# Shaping a nanobody against the XisI protein

A methionine near the end of a helix in the bacterial XisI protein offers a nanobody a flexible, hydrophobic side chain to pack around.

Target sequence: MEKIDKYSQIIQAILTKYGNYKPKREENKNSLIFDTFNHHYQLIRVGWNNLNRVYHSVMRFDIKNCKIWIQQNMTDVDLAQEILEMGVSKEDIMLGLQPPYKRPYTGYGVA

Starting nanobody: QVQLQESGGGLVQAGGSLRLSCAASGRIDNALLMGWFRQAPGTEREFVAAIIVMFDSPYYADSVKGRFTISIDKAKNTVYLQMNSLKPEDTAVYYCAAYVFGRTGRLERYWGQGTQVTVSS

In silico complex, binder last:
């Protein structure tokens, strides 16, 4: 199995499992958006909290240059650690929420 | 909750083969990943092989590619690791792992108790 295909399947499996978790409010739903051609993967939440529109990315991954980019995480889950424990090397895990100058101090990949 | 039990470890000469089994006593049909890790004395537990259950797709650490084969029998709730061309460096306790989506909405990792594999030169 090619490296990019492995990473794509890991990401899709993670997001699918987290997407099955029901939001507290029944008006809100999780939706999966997988662009397997350009390698953009996200879990979004759509709905309403009373009169406030809910529409945002809960988790987003990209695959760029054969690396997994964690671009959004609005949860308390350590997504980088979960991916690491699935056998992905630290150098291939990019913390997209960290500015570039901080990434060398994280122990994860540097672009 | 998932309980995992490994078997099939033992002593084998370099170049030999062993087949490990991991029987699960809980649901694995909603598992994200089933796999094998190993730990030698004085080292951290390291990844060996896994199956992405949703896609039935195996993948391997570079150190074991071409020598080890992981498979799953969902009807028996069992994961196998066929280990061929064993080297002394493969000596370790081998742990089965399962990543399962729990009732709390979180991925939970379960470990077996481990099975010793010893490869003599």
């Amino acid at each position: 199995m090619e490296k990019i295909d492995k990473y794509s399947q890991i990401i899709q499996a993670i997001l699918t499992k987290y997407g099955n978790y029901k939001p507290k409010r029944e008006e809100n739903k999780n939706s999966l958006i997988f662009d397997t051609f350009n390698h953009h993967y996200q879990l979004i939440r759509v709905g309403w909290n009373n009169l406030n529109r809910v529409y945002h990315s809960v988790m987003r991954f990209d695959i760029k240059n054969c690396k997994i980019w964690i671009q959004q995480n609005m949860t308390d889950v350590d997504l980088a650690q979960e991916i690491l424990e699935m056998g992905v090397s630290k150098e291939d895990i990019m913390l997209g929420l960290q500015p570039p100058y901080k990434r060398p101090y994280t122990g994860y990949g540097v672009a | 909750q998932v309980q995992l039990q490994e078997s099939g470890g033992g002593l084998v000469q370099a170049g030999g083969s062993l087949r490990l089994s991991c029987a699960a006593s809980g649901r694995i049909d909603n598992a994200l990943l089933m796999g094998w890790f190993r730990q030698a004395p004085g080292t951290e537990r390291e990844f060996v092989a896994a199956i992405i259950v949703m896609f039935d797709s195996p993948y391997y650490a570079d150190s074991v590619k071409g020598r080890f084969t992981i498979s799953i029998d969902k009807a028996k709730n069992t994961v196998y690791l066929q280990m061929n061309s064993l080297k002394p460096e493969d000596t370790a306790v081998y742990y089965c792992a399962a990543y399962v989506f729990g009732r709390t909405g979180r991925l939970e990792r379960y470990w077996g108790q481990g099975t010793q594999v010893t490869v003599s030169s």

Both chains are numbered sequentially, without an antibody numbering scheme. All structures and binding outcomes here are predicted by computation rather than measured.

The methionine is target M86, and the site extends across the helix carrying target Q9, A13 and K17. Each variant is built on and compared with the template, the best design so far, which is initially the starting nanobody.

## Variant 1: L107→Q

Binder L107, in CDR3, packs against target E82. With glutamine here, the nanobody is predicted to be a worse binder. Q107 still reaches E82, so the contacts leave the loss unexplained, though leucine may cover the glutamate's hydrocarbon stem better. The template stands.

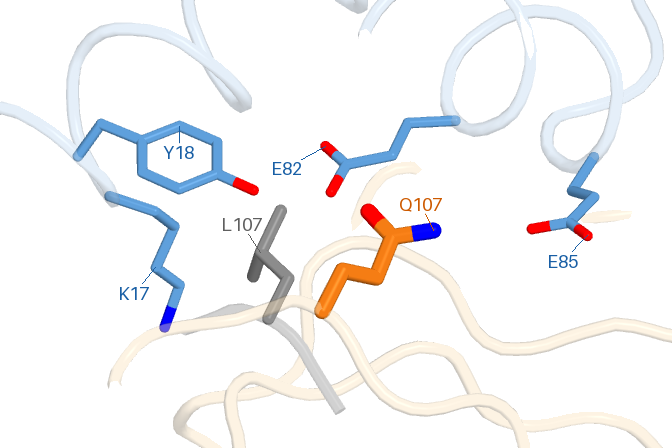
Binder L107→Q near target Y18, E82 and E85, with the old side chain gray, the new one orange and target residues blue. These views use one predicted model apiece and draw its polar contacts as dashes; the description keeps to bonds found in a majority of the models.

## Variant 2: F55→S and Y59→W

In CDR2, binder F55 rests on target Q9 and Q12. Binder Y59 lies against target M1 and K6 and hydrogen-bonds to the M86 backbone. After these edits, the model shows a large loss of affinity, and they are dropped. No reliable bound arrangement emerges. Serine removes a broad packing surface and tryptophan replaces a hydroxyl-bearing ring with a bulkier one, so either could be responsible.

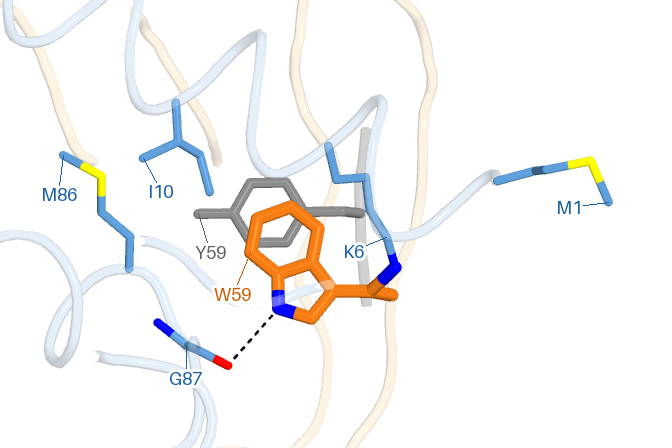
Binder Y59→W among target M1, K6, I10 and M86.

## Variant 3: T104→D

Binder T104, in CDR3, only grazes target Y21. The prediction amounts to a neutral change. Aspartate is equally peripheral, which probably explains the tolerance, and the template keeps threonine.

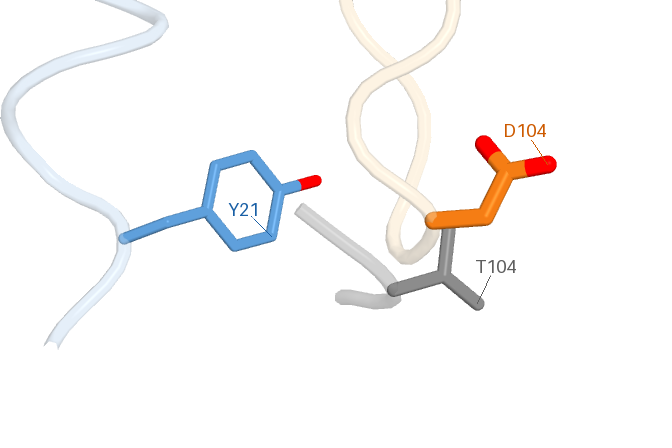
Binder T104→D beside target Y21.

## Variant 4: R103→D

Binder R103, also in CDR3, has no lasting contact with the target. The predicted effect of reversing its charge is stronger binding, and this variant becomes the template. D103 finds no steady partner either, so any explanation is indirect. Removing arginine might ease repulsion from target K17 or change the loop's preferred shape.

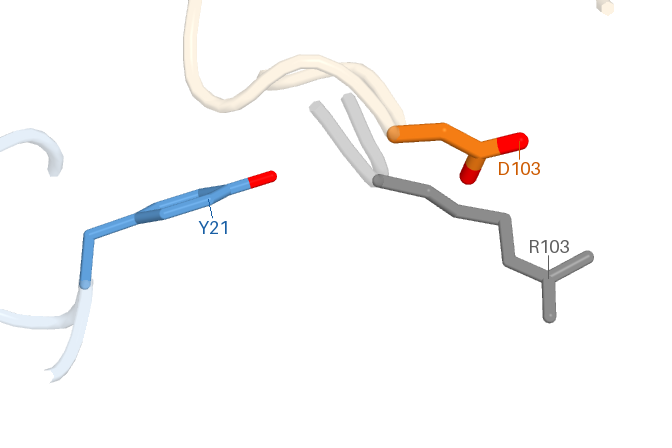
Binder R103→D with target Y21.

## Variant 5: F101→M

Binder F101, in CDR3, packs against target K17, Y18 and Y21. With methionine, affinity is estimated to be far higher than the template's, and the edit is carried forward.

M101 retains K17 and Y18. Elsewhere, binder N30 gains a hydrogen bond to target K17, binder Y99 reaches target M86, and the backbone of binder L107 hydrogen-bonds to target Y18. In this template, a flexible side chain may let its neighbors settle closer.

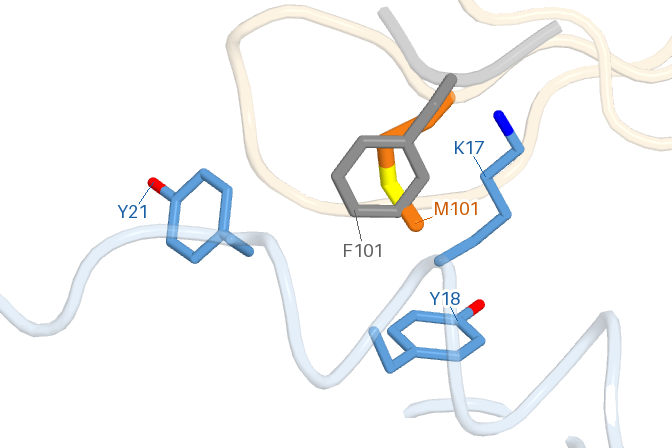
Binder F101→M against target K17, Y18 and Y21.

## Variant 6: N30→D and T104→D

Binder N30, in CDR1, hydrogen-bonds to target K17, while binder T104 brushes target Y21. The pair is expected to make little difference to binding and is not kept. D30 has a backbone hydrogen bond with K17 but forms no salt bridge, and D104 stays marginal. Placing an acid near a lysine does not ensure that they pair.

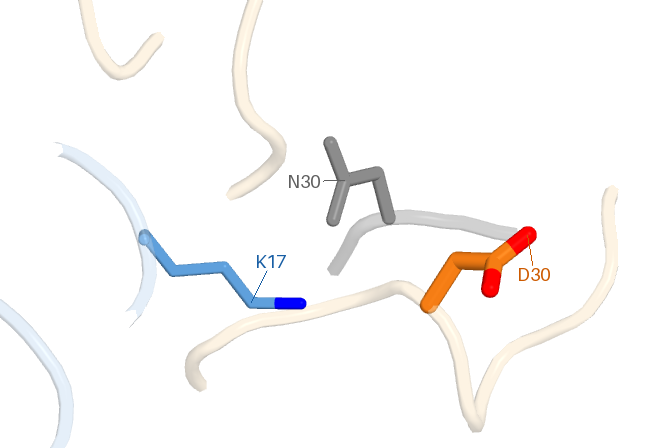
Binder N30→D beside target K17.

## Variant 7: D103→G

Binder D103 now skims target Y21. After this edit, predicted affinity is on a par with that of the template, which retains aspartate. Glycine is just as peripheral, and binder N30 gains a backbone hydrogen bond with target K17. The earlier benefit at position 103 may therefore owe more to losing arginine than to adding an acid.

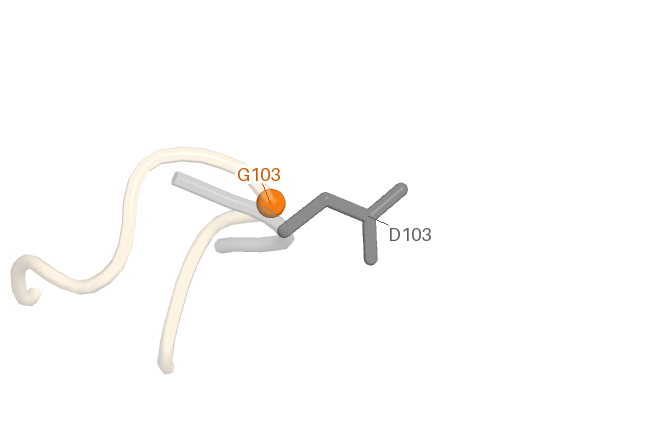
Binder D103→G, with no target residue close enough to draw.

## Variant 8: L32→E and F55→Q

Binder L32, in CDR1, nestles among target A13, I14, K17 and M86, while binder F55 covers target Q9 and Q12. The computed result is a major setback, and the template stands. The model cannot place the nanobody with confidence. Both edits make a hydrophobic contact polar, a plausible cause, but their effects cannot be separated here.

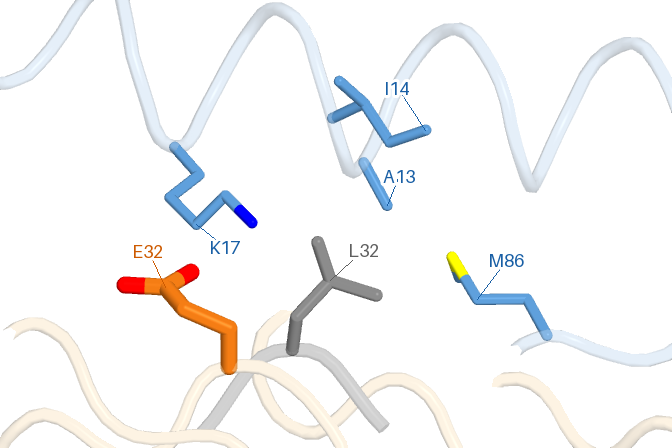
Binder L32→E among target A13, I14, K17 and M86.

## Variant 9: Y99→R and D103→V

Binder Y99, in CDR3, packs on target E85 and M86 and hydrogen-bonds to E85. Binder D103 lies at the fringe, by target Y21. The predicted effect is weaker binding, so neither edit is kept. R99 forms a salt bridge with E85 but gives up the packing, while V103 remains marginal. The new charge pair evidently cannot offset the combined cost of the edits.

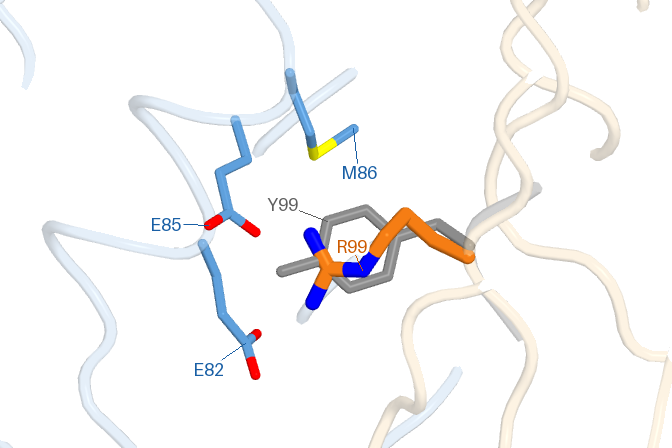
Binder Y99→R near target E82, E85 and M86.

## Variant 10: A31→I and Y99→S

Binder A31, in CDR1, hardly meets target K17, whereas binder Y99 engages target E85 and M86. Affinity is estimated to be close to that of the template, which stays.

I31 remains marginal, S99 only grazes M86, and binder R109 loses its salt bridge to E85. However, binder N30 now packs on K17 and binder Y59 on M86, which may compensate for the missing ring.

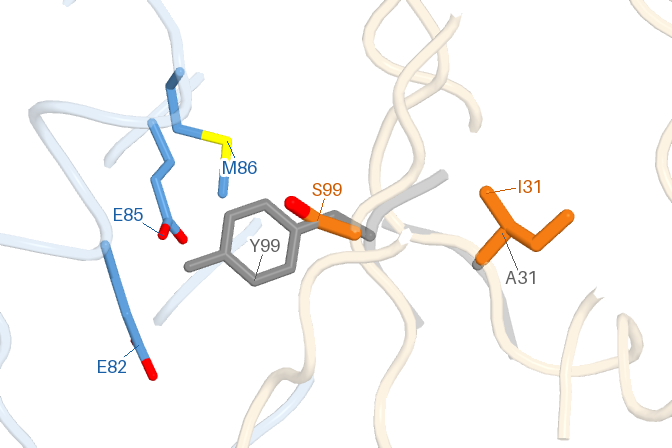
Binder Y99→S and A31→I, with target E82, E85 and M86.

## Variant 11: Y59→L

Binder Y59 packs against target K6 and I10 and hydrogen-bonds to the backbone of target M86. The leucine version is predicted to be a far worse binder and is discarded. L59 keeps only K6. Hydrophobicity alone seems insufficient here, since tyrosine's length and hydroxyl let it bridge both sides of the site.

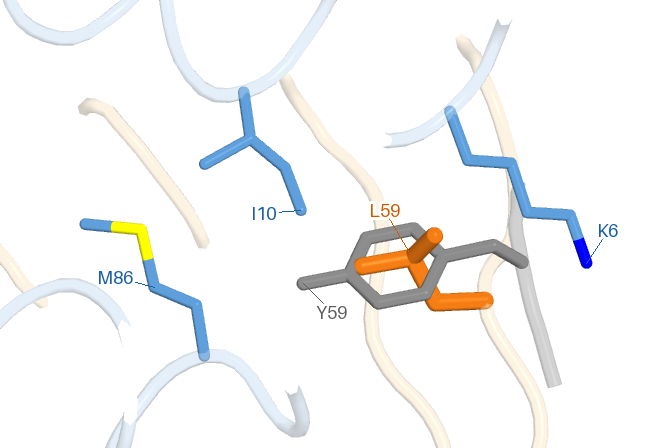
Binder Y59→L near target K6, I10 and M86.

## Variant 12: S57→I and Y99→G

Binder S57, in CDR2, hydrogen-bonds to target Q9, and binder Y99 lies against target E85 and M86. After these edits, predicted affinity falls steeply, and the template stands. No dependable complex is modelled. Isoleucine cannot supply serine's hydrogen bond, and glycine may loosen CDR3, but neither cause is isolated.

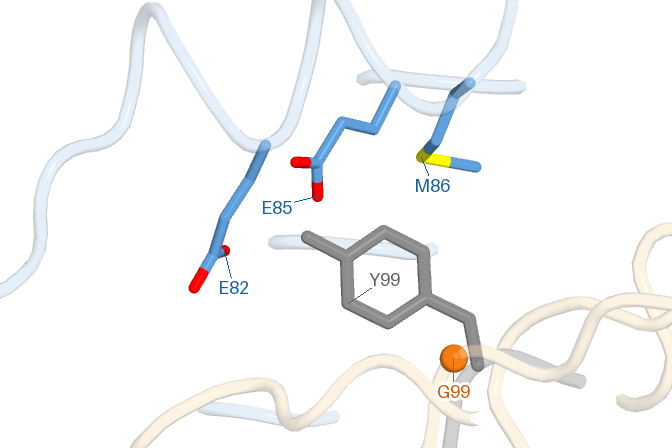
Binder Y99→G near target E82, E85 and M86.

## Variant 13: V53→M and Y99→F

Binder V53, in CDR2, makes no persistent target contact, while binder Y99 offers a ring to target E85 and M86 and a hydrogen bond to E85. The prediction is an improvement, and both edits enter the template.

F99 preserves the packing without the hydrogen bond, and M53 has no steady partner. Binder S57 gains target M1 and binder Y59 gains target M86, while binder L107 leaves target Y18 and binder R109 stops packing on E85. The hydroxyl appears dispensable, although neither edit can take the credit alone.

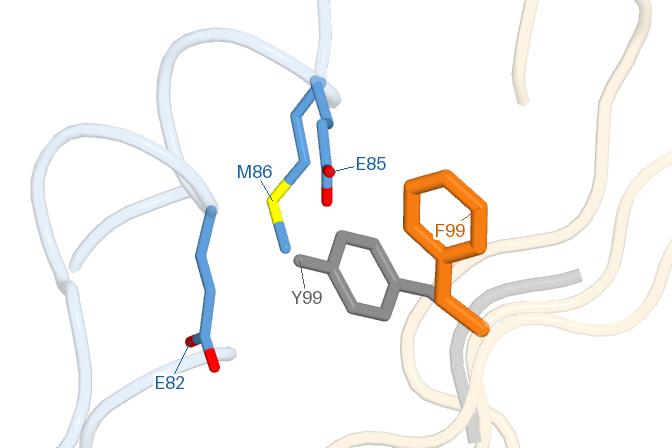
Binder Y99→F beside target E82, E85 and M86.

## Variant 14: L32→E

Binder L32 occupies the patch formed by target A13, I14, K17 and M86. The predicted effect of glutamate alone is much weaker binding, so leucine stays. E32 loses A13 and brings its negative charge close to target E82, while binder I52, S57 and F99 each lose packing. Repulsion and the cost of burying a charge probably unsettle the wider interface.

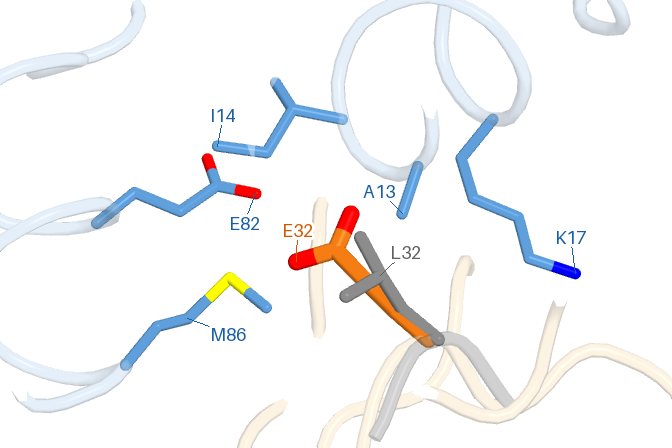
Binder L32→E among target A13, I14, K17, E82 and M86.

## Variant 15: L32→F

The same binder leucine, set against target A13, I14, K17 and M86, becomes an aromatic residue. Affinity is estimated to be far below the template's, and the edit is dropped. F32 loses A13 and I14, and binder N30 loses its hydrogen bond to target K17. The rigid ring probably cannot sit as deeply as leucine, so shape matters as well as polarity.

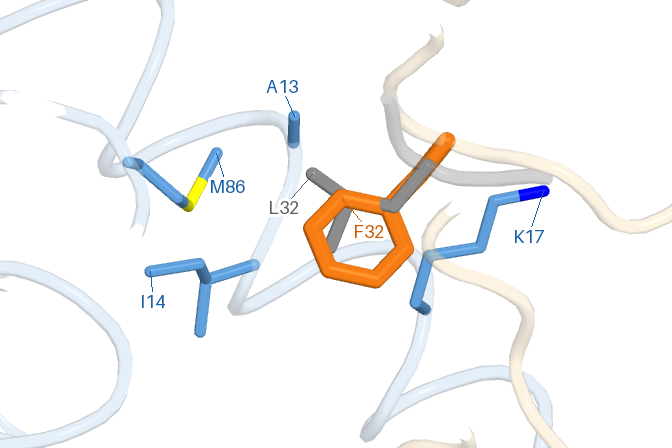
Binder L32→F among target A13, I14, K17 and M86.

## Variant 16: G105→W

Binder G105, in CDR3, lightly touches target Y18 and Y21. Tryptophan is expected to make a worse binder, and the template stands. W105 packs on both tyrosines and target T75, and binder M101 and G102 gain contacts with Y21, but binder N30 loses its hydrogen bond to target K17. The added bulk may shift the loops at a cost that outweighs the extra contacts.

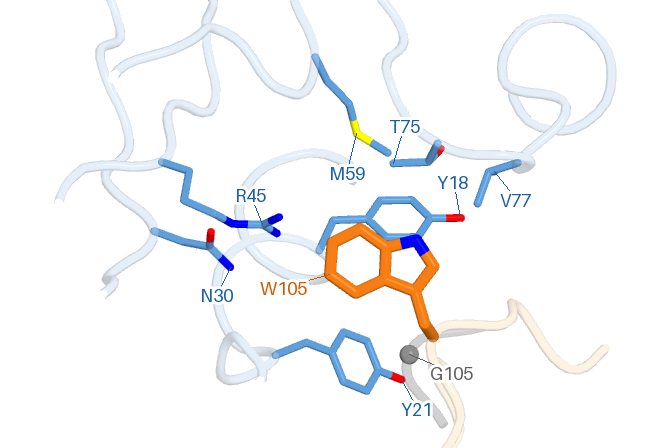
Binder G105→W near target Y18, Y21 and T75.

## Variant 17: M101→F

Binder M101 rests on target K17 and Y18. After phenylalanine is restored, modelled affinity is about level with that of the template, which keeps methionine. F101 touches the same residues, though binder L32 loses its packing on K17. Methionine's earlier advantage thus seems to depend on context, perhaps on the intervening edits at binder positions 53 and 99.

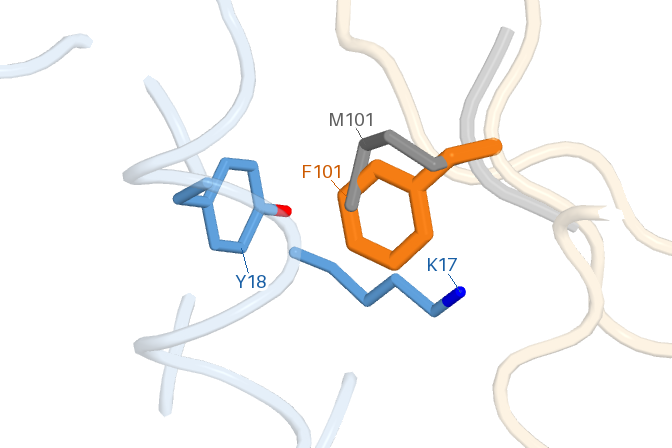
Binder M101→F against target K17 and Y18.

## Variant 18: Y59→Q and L107→K

Binder Y59 spans target M1, K6, I10 and M86, hydrogen-bonding to the M86 backbone, while binder L107 packs on target E82. The computed result is a large setback, and neither edit is kept.

K107 forms salt bridges with target E82 and E85. Q59 keeps K6 and hydrogen-bonds to the backbone of target G87, but loses tyrosine's other contacts. Given the result with Y59→L, losing the tyrosine is a likely cause, although the lysine may contribute.

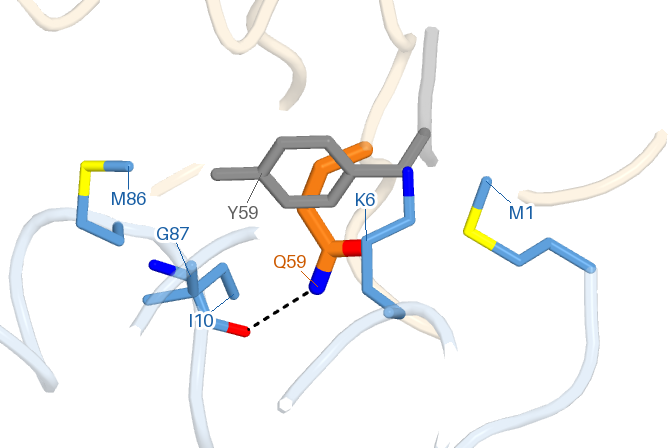
Binder Y59→Q among target M1, K6, I10, M86 and G87.

## The resulting design

Variant 13 is the best overall, carrying V53→M, Y99→F, F101→M and R103→D. It is predicted to bind far better than the starting nanobody, with a confidently modelled interface.

Final nanobody: QVQLQESGGGLVQAGGSLRLSCAASGRIDNALLMGWFRQAPGTEREFVAAIIMMFDSPYYADSVKGRFTISIDKAKNTVYLQMNSLKPEDTAVYYCAAFVMGDTGRLERYWGQGTQVTVSS

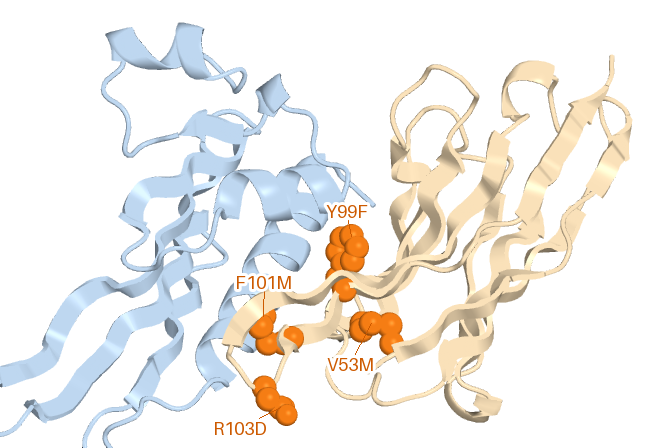
The final complex, with the target pale blue, the binder pale orange and side chains that differ from the start as orange spheres.

## What this target wants

The predictions favor close hydrophobic packing around target M86, supplied by binder L32, L33, Y59, F99 and framework residue F47. The clearest preferences are leucine at binder position 32, fitted against target A13 and I14, and tyrosine at 59, reaching from target K6 and I10 to the M86 backbone.

In CDR2, binder I52, M54 and F55 cover the target helix, and S57 hydrogen-bonds to target Q9. Variants altering F55 or S57 fare badly in the models, though always with a second edit. In CDR3, the predictions accept phenylalanine at 99 and methionine or, in the final context, phenylalanine at 101. They favor leucine over glutamine at 107, and aspartate or glycine over arginine at 103. At the rim, binder N30 hydrogen-bonds to target K17, while binder R106 and R109 pair with target D76 and E85.

The predictions argue against an acid or a large ring at binder position 32, replacing the tyrosine at 59, adding bulk at 105, and giving up packing in exchange for new salt bridges.